# A Nanobody Against a CBS Domain Protein, Worked Mutation by Mutation

The most distinctive residue at this site is a tryptophan: a broad, aromatic side chain in a loop of the target, with both greasy and charged residues nearby. The target is the cyclic nucleotide-binding/CBS domain-containing protein from Anaeromyxobacter, and the binder is a nanobody of 124 residues. Nothing here was made or tested in a laboratory; structures and binding effects alike are computed predictions.

Target sequence: MKVKVQELMTRAVWTCRADDPMSVAARVMWEHDIGAVPVLGADEKIVGIVTDRDLCMSAYFTGEPLAAIPVEHAMSKVVFTIEPAHTVGEAEQLMRSKRVRRLPVVDAGKLVGMITLGDLARAAHTHKAVAASDVNAAFAAVVEPRRAPEAAAA

Starting binder sequence: QVQLVESGGGLVQAGDSLRLACAASGITISDYVMGWFRQAPGKEREYIARIYNIGNIKYYADSVKGRYTISRDNAKNTAYLQMNSLKPEDTANYYCAARRLFRDVGSGEPLIYWGQGTQVTVSS

Predicted complex (target, then binder):
């Protein structure tokens, strides 16, 4: 595959800190039509990712307003990332195997972009080097039901 | 050139109030999370208050919650910190800061812009 992640990734990325309220993350998600926000620490390094599902479940589980819950309470600290020089096929495979819809793109530990399953799907519509069947296989893996109540995925 | 200029510091008595201002140039503060840090002699810089550029959301450290109020006036490109019921332990240099939530990581912009600080001294 000749298409690289850096060719399809979004370079301008909305972010937050671990100690920001979840209401900040929710507002960013709503205003900018995104479902996940990378969480940054010192030196622009990624320390987590928080999704709209994380926010929803935090409000349900705690009964607290999102303004009272810091992002770190529910963010995923195990963050699967990819590098800008990796191929789109490698990104697709990682999304499929880890059942994630979004990959922060990191270079030397620093966030440089985001690539999403939606980006791959749009690229498959306009880019011959991105196969629609590969994107569909990744989507099928991401949405596959899990056994018993652990079926949530980022 | 980005500049954040703090004003309103000074010497006051315990129980008094002060209002700090942070006048910005070179940026439009409506695009930024505006914040206040303080640093007492021999201590690390403490992030005490911030006001987000979305939803007018505010955050305060426990050390100042209930006593300090952050605000912004986008038309004047100025952020404010109202400090009530001041205590001697509030004595510090107070710094204004500006941070973007939205980042173009290729732009070379710093993560945080800093002011030069204004001294607040609270005597008993």
């Amino acid at each position: 595959m000749k298409v690289k992640v850096q060719e399809l990734m979004t370079r301008a990325v909305w972010t937050c800190r671990a100690d920001d309220p979840m209401s900040v993350a929710a507002r960013v998600m709503w205003e900018h039509d995104i479902g996940a926000v990378p969480v940054l620490g010192a030196d622009e390094k990624i320390v987590g990712i928080v999704t709209d599902r994380d926010l929803c479940m935090s409000a349900y589980f705690t009964g607290e307003p999102l303004a009272a819950i810091p992002v770190e309470h529910a963010m995923s600290k195990v963050v699967f990332t990819i590098e800008p020089a990796h191929t789109v096929g490698e990104a697709e495979q990682l999304m499929r195997s880890k059942r994630v819809r979004r990959l922060p793109v990191v270079d030397a530990g620093k966030l440089v972009g985001m690539i999403t399953l939606g980006d791959l799907a749009r690229a498959a519509h306009t880019h011959k080097a991105v196969a629609a069947s590969d994107v569909n296989a990744a989507f099928a893996a991401v949405v596959e039901p899990r056994r018993a109540p652990e079926a949530a995925a980022a | 050139q980005v500049q954040l200029v703090e004003s309103g510091g000074g010497l006051v008595q315990a129980g008094d109030s002060l209002r700090l201002a942070c006048a910005a140039s070179g940026i439009t503060i409506s695009d930024y999370v505006m914040g206040w840090f303080r640093q007492a002699p021999g201590k690390e810089r403490e992030y005490i208050a911030r006001i987000y550029n979305i939803g007018n959301i505010k955050y305060y450290a426990d050390s100042v919650k209930g006593r300090y109020t952050i605000s912004r006036d986008n038309a004047k490109n100025t952020a404010y910190l109202q400090m009530n019921s001041l205590k001697p332990e509030d004595t510090a240099n107070y710094y204004c800061a500006a941070r973007r939530l939205f980042r173009d990581v290729g732009s070379g912009e710093p993560l945080i812009y800093w002011g030069q600080g204004t001294q607040v001294t609270v005597s008993s």

Residues are numbered sequentially along each chain, not by an antibody scheme. The tryptophan is the target's W14. Around it lie the target's acids D19, D20 and E44, its bases R11, R17 and R27, and greasy residues such as V24 and L40. The modelling does not settle on a reliable placement for the starting binder, which serves as the first baseline. Each trial mutates the current baseline, and a mutation is carried forward only if the prediction improves.

## 1. R99W

Gain, loss or no change in predicted binding from R99W, in the binder's CDR3?

Result: A predicted loss, plain in size; the baseline stays. Arginine is long and positively charged, tryptophan bulky and uncharged. Neither version has a dependable placement, so there are no contacts to explain the drop.

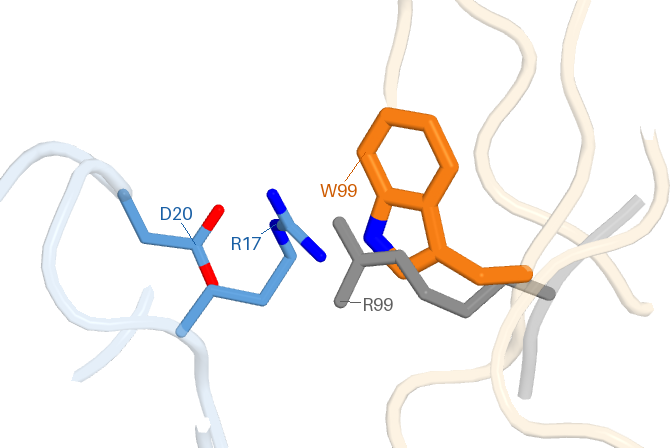
Close-up of R99W, with the old side chain gray, the new one orange, and the target's R17 and D20 blue. Here and below, any dashes link polar atoms that lie close in one sampled model; the discussion ignores those that don't recur across predictions.

## 2. F102L

Could you give a verdict on F102L, also in CDR3: a help, a hindrance, or neither for predicted binding?

Result: A help, and a large one by prediction; F102L joins the baseline. The binder now has a usable modelled pose, in which L102 nestles against the target's A12, V13 and W14. Leucine is greasy like phenylalanine but smaller and not aromatic, which may suit this patch better.

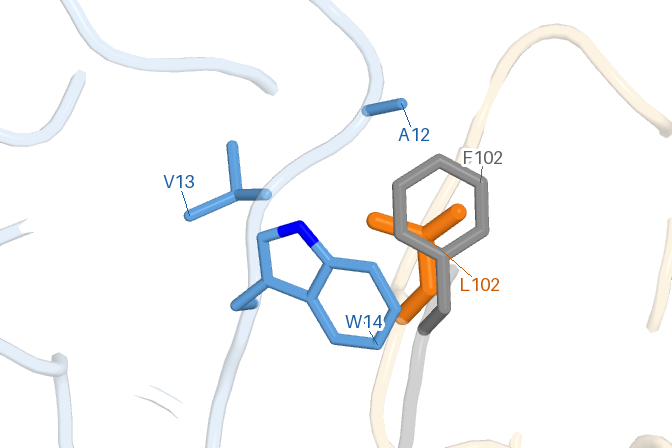
Close-up of F102L beside the target's A12, V13 and W14.

## 3. L102Y with R103F

If we swap in the L102Y and R103F variant, is the binder predicted to hold the target any differently?

Result: Yes, it is predicted to lose hold badly, and the baseline stays. Before, L102 sits against A12, V13 and W14, while R103 forms a salt bridge with the target's E44 and a backbone-to-backbone hydrogen bond with V13. Afterwards neither residue can be placed reliably. Phenylalanine cannot form that salt bridge, but the two mutations came together, so the blame cannot be divided.

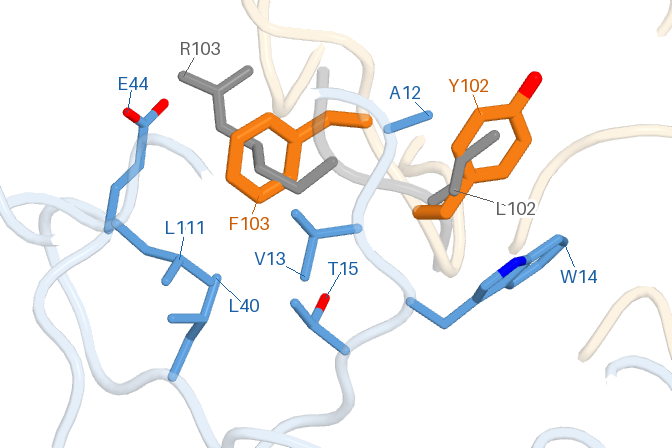
Close-up of L102Y and R103F, with the target's A12, V13, W14, T15, L40, E44 and L111.

## 4. I112N

Gain, loss or no change in predicted binding from I112N, near the end of CDR3?

Result: A predicted loss, plain in size; the baseline stays. I112 only grazes the target's R17, and N112 has no lasting contact at all. So slight a change at the interface does not fully explain the result.

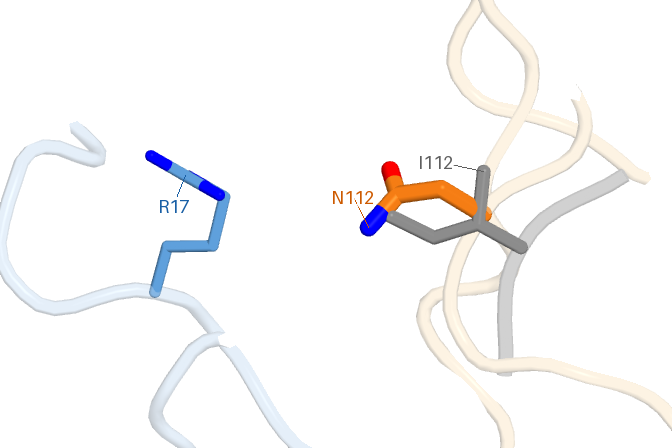
Close-up of I112N near the target's R17.

## 5. Y52I

What is the verdict on Y52I, in CDR2: a help, a hindrance, or neither for predicted binding?

Result: A hindrance, and a large one by prediction; the baseline stays. Y52 hydrogen-bonds to the target's D20 and lies against D20, P21 and V24. With I52, the pose is no longer reliable. Isoleucine is greasy but has no hydroxyl, so it cannot replace the bond to D20, a likely part of the loss.

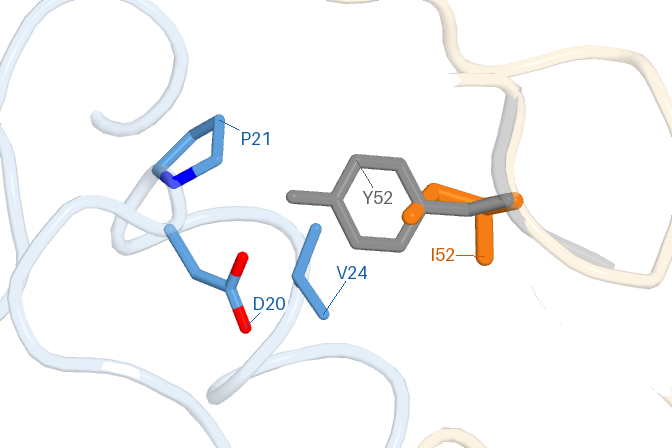
Close-up of Y52I, the variant laid onto the earlier design's pose, with the target's D20, P21 and V24.

## 6. I57V

With I57V in CDR2, is the binder predicted to grip the target any differently?

Result: Yes, its predicted grip is weaker, by a plain margin, and the baseline stays. I57 rests against the target's S23 and V24; V57 reaches the same two residues only lightly. Valine is one carbon shorter, which probably accounts for the thinner contact.

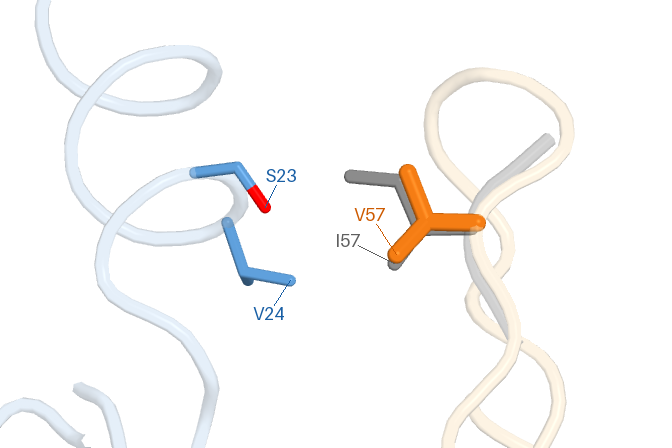
Close-up of I57V with the target's S23 and V24.

## 7. R99K

Gain, loss or no change in predicted binding from R99K?

Result: A predicted loss, and a large one; the baseline stays. In the baseline, R99 forms a salt bridge with the target's D20 and lies along R17, despite the like charge there. K99 has no reliable placement. Lysine keeps the positive charge, so charge alone does not seem to be enough; arginine's broader charged group may matter.

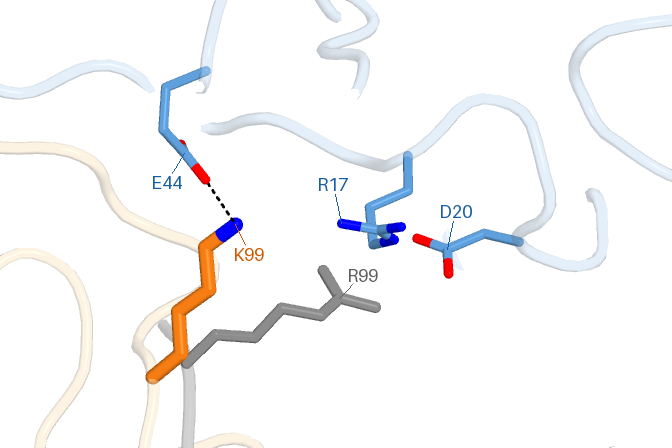
Close-up of R99K with the target's R17, D20 and E44.

## 8. L101M

Is L101M, in CDR3, a help, a hindrance, or neither for predicted binding?

Result: A help, by a plain margin in the prediction; L101M joins the baseline. L101 touches the target's W14 and V24, and its backbone hydrogen-bonds to T15. M101 keeps all of this and adds contacts with C16 and V28. Methionine's longer, flexible, greasy chain is a likely reason for the wider reach.

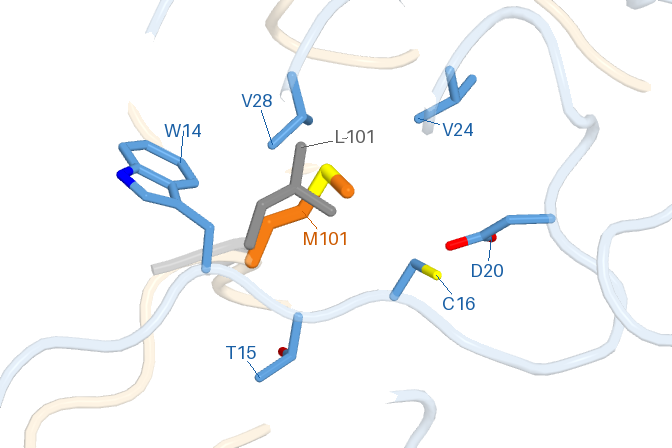
Close-up of L101M with the target's W14, T15, C16, D20, V24 and V28.

## 9. L102F

If L102F goes into the current baseline, does the predicted hold on the target change?

Result: Yes, the hold is predicted to weaken, by a plain margin, and the baseline stays. F102 touches the same A12, V13 and W14 as L102, but its neighbours shift. M101 loses one backbone hydrogen bond to T15 and its contact with V28, and D104 leaves A12. V105 gains a backbone hydrogen bond with R11 and a contact with L111. The bulkier ring may be disturbing the loop around it.

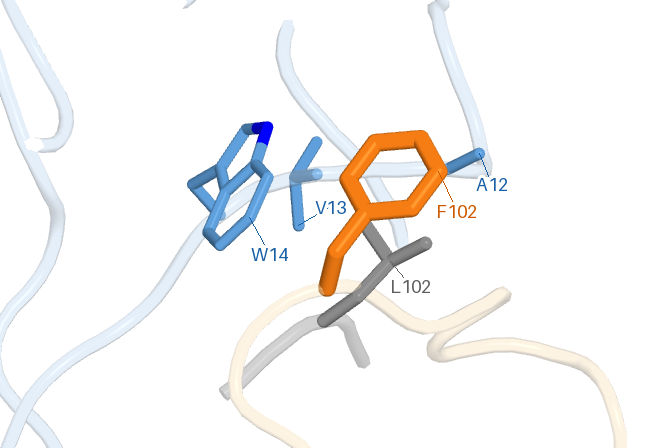
Close-up of L102F with the target's A12, V13 and W14.

## 10. R103F with V105A

Gain, loss or no change in predicted binding from R103F and V105A together, both in CDR3?

Result: A predicted gain, plain in size; both mutations join the baseline. R103 has a salt bridge with E44, a side-chain hydrogen bond to the backbone of L111 and contact with L111's side. F103 gives these up, keeps the backbone hydrogen bond with V13, and lies against L40 and E44. A105 still touches V112, as V105 did. A greasy ring may suit L40, but the pair was tried together, so neither mutation can take the credit.

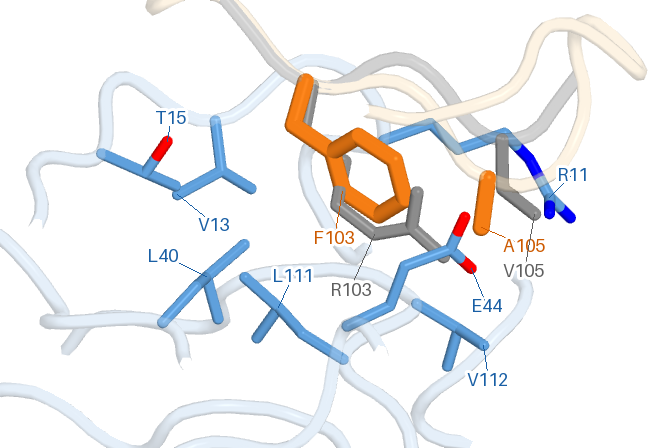
Close-up of R103F and V105A with the target's R11, V13, T15, L40, E44, L111 and V112.

## 11. R50L

Would you call R50L, in CDR2, a help, a hindrance, or neither for predicted binding?

Result: A hindrance, and a large one by prediction; the baseline stays. R50 forms a salt bridge with the target's D19, and its side chain also hydrogen-bonds to D19's backbone. L50 has no reliable placement. Leucine has neither charge nor hydrogen-bonding groups in its side chain, so it cannot make either interaction.

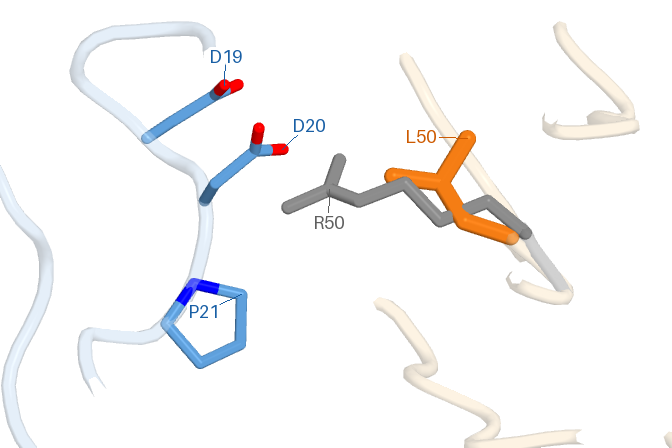
Close-up of R50L, the variant laid onto the earlier design's pose, with the target's D19, D20 and P21.

## 12. M101A

With M101A in place, does the binder's predicted hold on the target change?

Result: Yes, much of it is predicted to go, and the baseline stays. A101 keeps the backbone hydrogen bonds to T15 and a contact with W14, but loses C16, V24 and V28. I57 also loses V24. Alanine's side chain is probably too short to fill the space that methionine occupied.

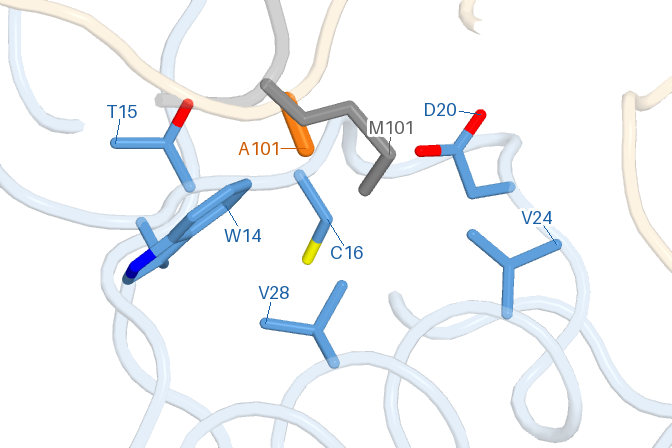
Close-up of M101A with the target's W14, T15, C16, D20, V24 and V28.

## 13. Y52V

Gain, loss or no change in predicted binding from Y52V?

Result: A predicted loss, and a large one; the baseline stays. V52 loses the hydrogen bond to D20 and the contacts with D20 and P21, leaving a faint touch on V24. Nearby, R50 loses its salt bridge with D19 and I57 its contact with V24. Y59 gains a hydrogen bond to S23 and a contact with V24, apparently too little to compensate. Valine is small and has no polar group to offer D20.

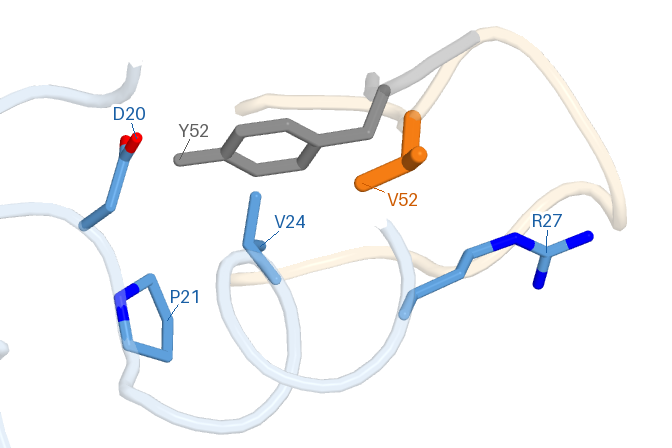
Close-up of Y52V with the target's D20, P21, V24 and R27.

## 14. Y52S

And Y52S: a help, a hindrance, or neither for predicted binding?

Result: A hindrance, again large by prediction; the baseline stays. Serine has a hydroxyl, as tyrosine does, but no ring, and S52 has no reliable placement. The hydroxyl alone does not appear to be enough when the bulk that covered D20, P21 and V24 is gone.

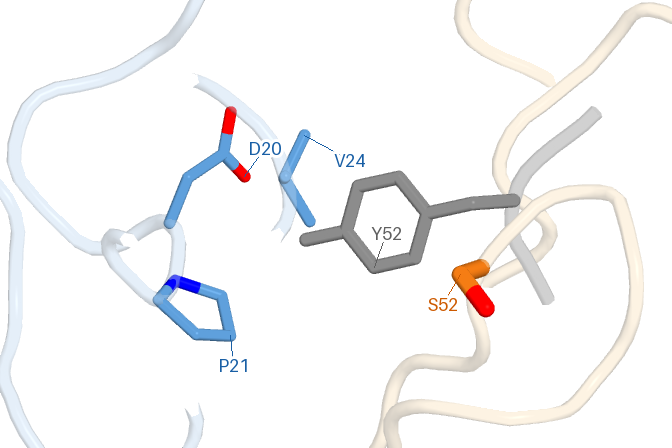
Close-up of Y52S with the target's D20, P21 and V24.

## 15. Y52I on the current baseline

If Y52I is tried again, now beside M101, F103 and A105, is the binder predicted to hold on any differently?

Result: Yes, it is predicted to hold far less well, and the baseline stays. This time I52 can be placed, and it rests on V24, but the hydrogen bond to D20 and the contacts with D20 and P21 are gone. I112 gains a contact with the target's A42. As before, isoleucine supplies grease without the polar group.

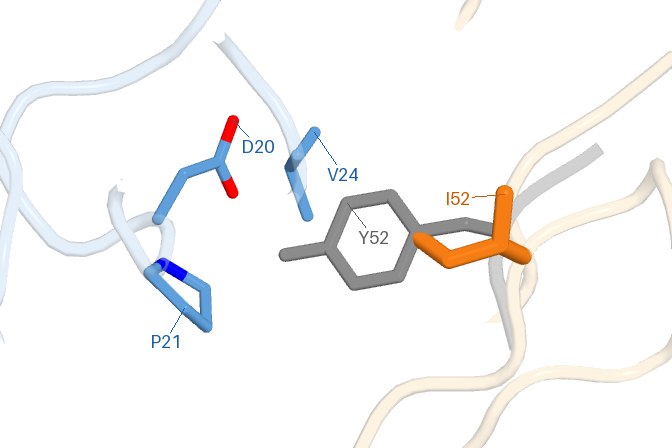
Close-up of Y52I with the target's D20, P21 and V24.

## 16. G55D with L102Y

Gain, loss or no change in predicted binding from G55D in CDR2 and L102Y in CDR3, made together?

Result: A predicted loss, and a large one; the baseline stays. G55 lightly touches the target's R27 and E31, and D55 forms a salt bridge with R27, as opposite charges can. Meanwhile Y102 keeps A12 and W14 but loses V13, and F103 loses L40. The new salt bridge does not rescue the design, though the trial cannot show which mutation does the harm.

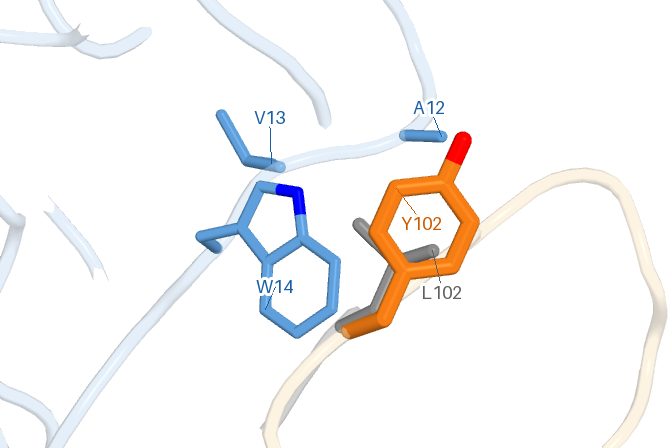
Close-up of L102Y with the target's A12, V13 and W14.

## 17. M101Y

What about M101Y: a help, a hindrance, or neither for predicted binding?

Result: A hindrance, and a large one by prediction; the baseline stays. Y101 keeps W14, V24, V28 and the backbone hydrogen bonds to T15, but loses C16. I57 loses V24, and F103 trades L40 for L111. Tyrosine's rigid ring may fit less easily here than methionine's flexible chain.

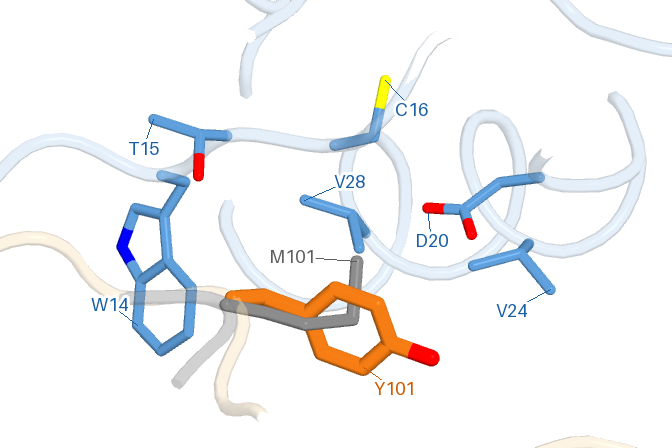
Close-up of M101Y with the target's W14, T15, C16, D20, V24 and V28.

## 18. F103Y

If F103Y is swapped in, is the binder predicted to hold the target any differently?

Result: Not really; the prediction is about the same, and the baseline stays. Y103 keeps the backbone hydrogen bond with V13 and the contacts with L40 and E44, and adds a hydrogen bond to E44 and a contact with L111. The contacts alone do not explain why these additions bring no predicted advantage.

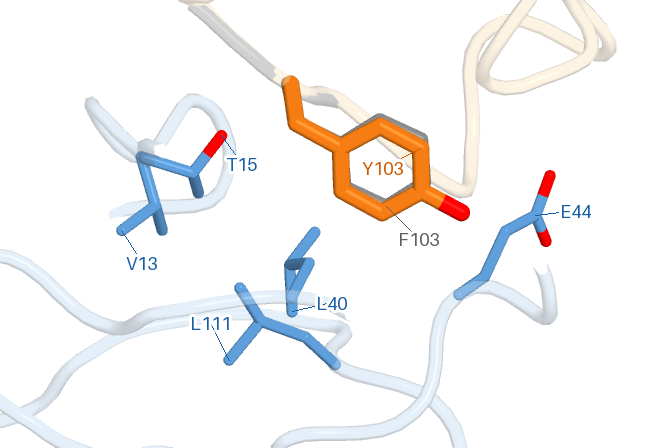
Close-up of F103Y with the target's V13, T15, L40, E44 and L111.

## The best design

The best design overall is the baseline left by trial 10, carrying L101M, F102L, R103F and V105A. It is predicted to bind far better than the starting binder, with a confidently modelled interface.

Final binder sequence: QVQLVESGGGLVQAGDSLRLACAASGITISDYVMGWFRQAPGKEREYIARIYNIGNIKYYADSVKGRYTISRDNAKNTAYLQMNSLKPEDTANYYCAARRMLFDAGSGEPLIYWGQGTQVTVSS

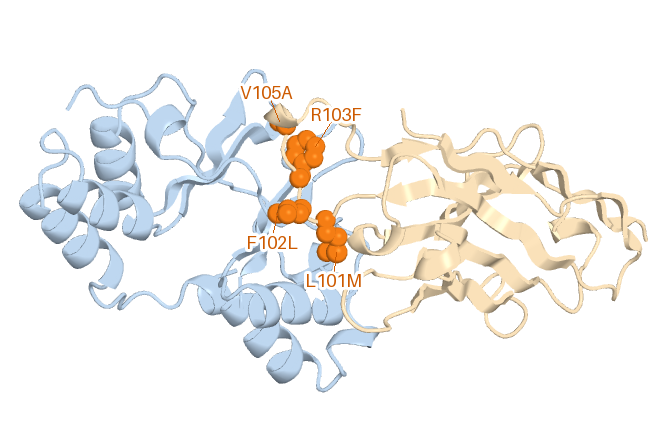
The whole final complex, target pale blue and binder pale orange, with the side chains that differ from the start shown as orange spheres.

## What this target wants from a binder

The predictions favor a binder that meets the target's acids with CDR2 and R99, and its greasy surface with the rest of CDR3. At position 50, they favor arginine, paired with D19; leucine fares far worse. At 52, they favor tyrosine, which combines a ring with a hydrogen bond to D20; isoleucine, valine and serine each lack part of that. At 57, isoleucine is preferred to the shorter valine. At 99, arginine is preferred, facing D20, and neither lysine nor tryptophan replaces it.

Around W14, position 101 favors a long, flexible, greasy side chain: methionine beats leucine, alanine and tyrosine. Position 102 favors leucine over phenylalanine. Tyrosine there appears only in poor pairs, so the case against it is suggestive. At 103, phenylalanine and tyrosine look about equal beside L40 and E44; the gain over arginine came together with V105A, so its source stays open.

The patterns to avoid, on these predictions, are trimming the side chains at 52, 57 or 101, removing the positive charge at 50 or 99, and counting on one new salt bridge, such as D55 with R27, to make up for changes elsewhere.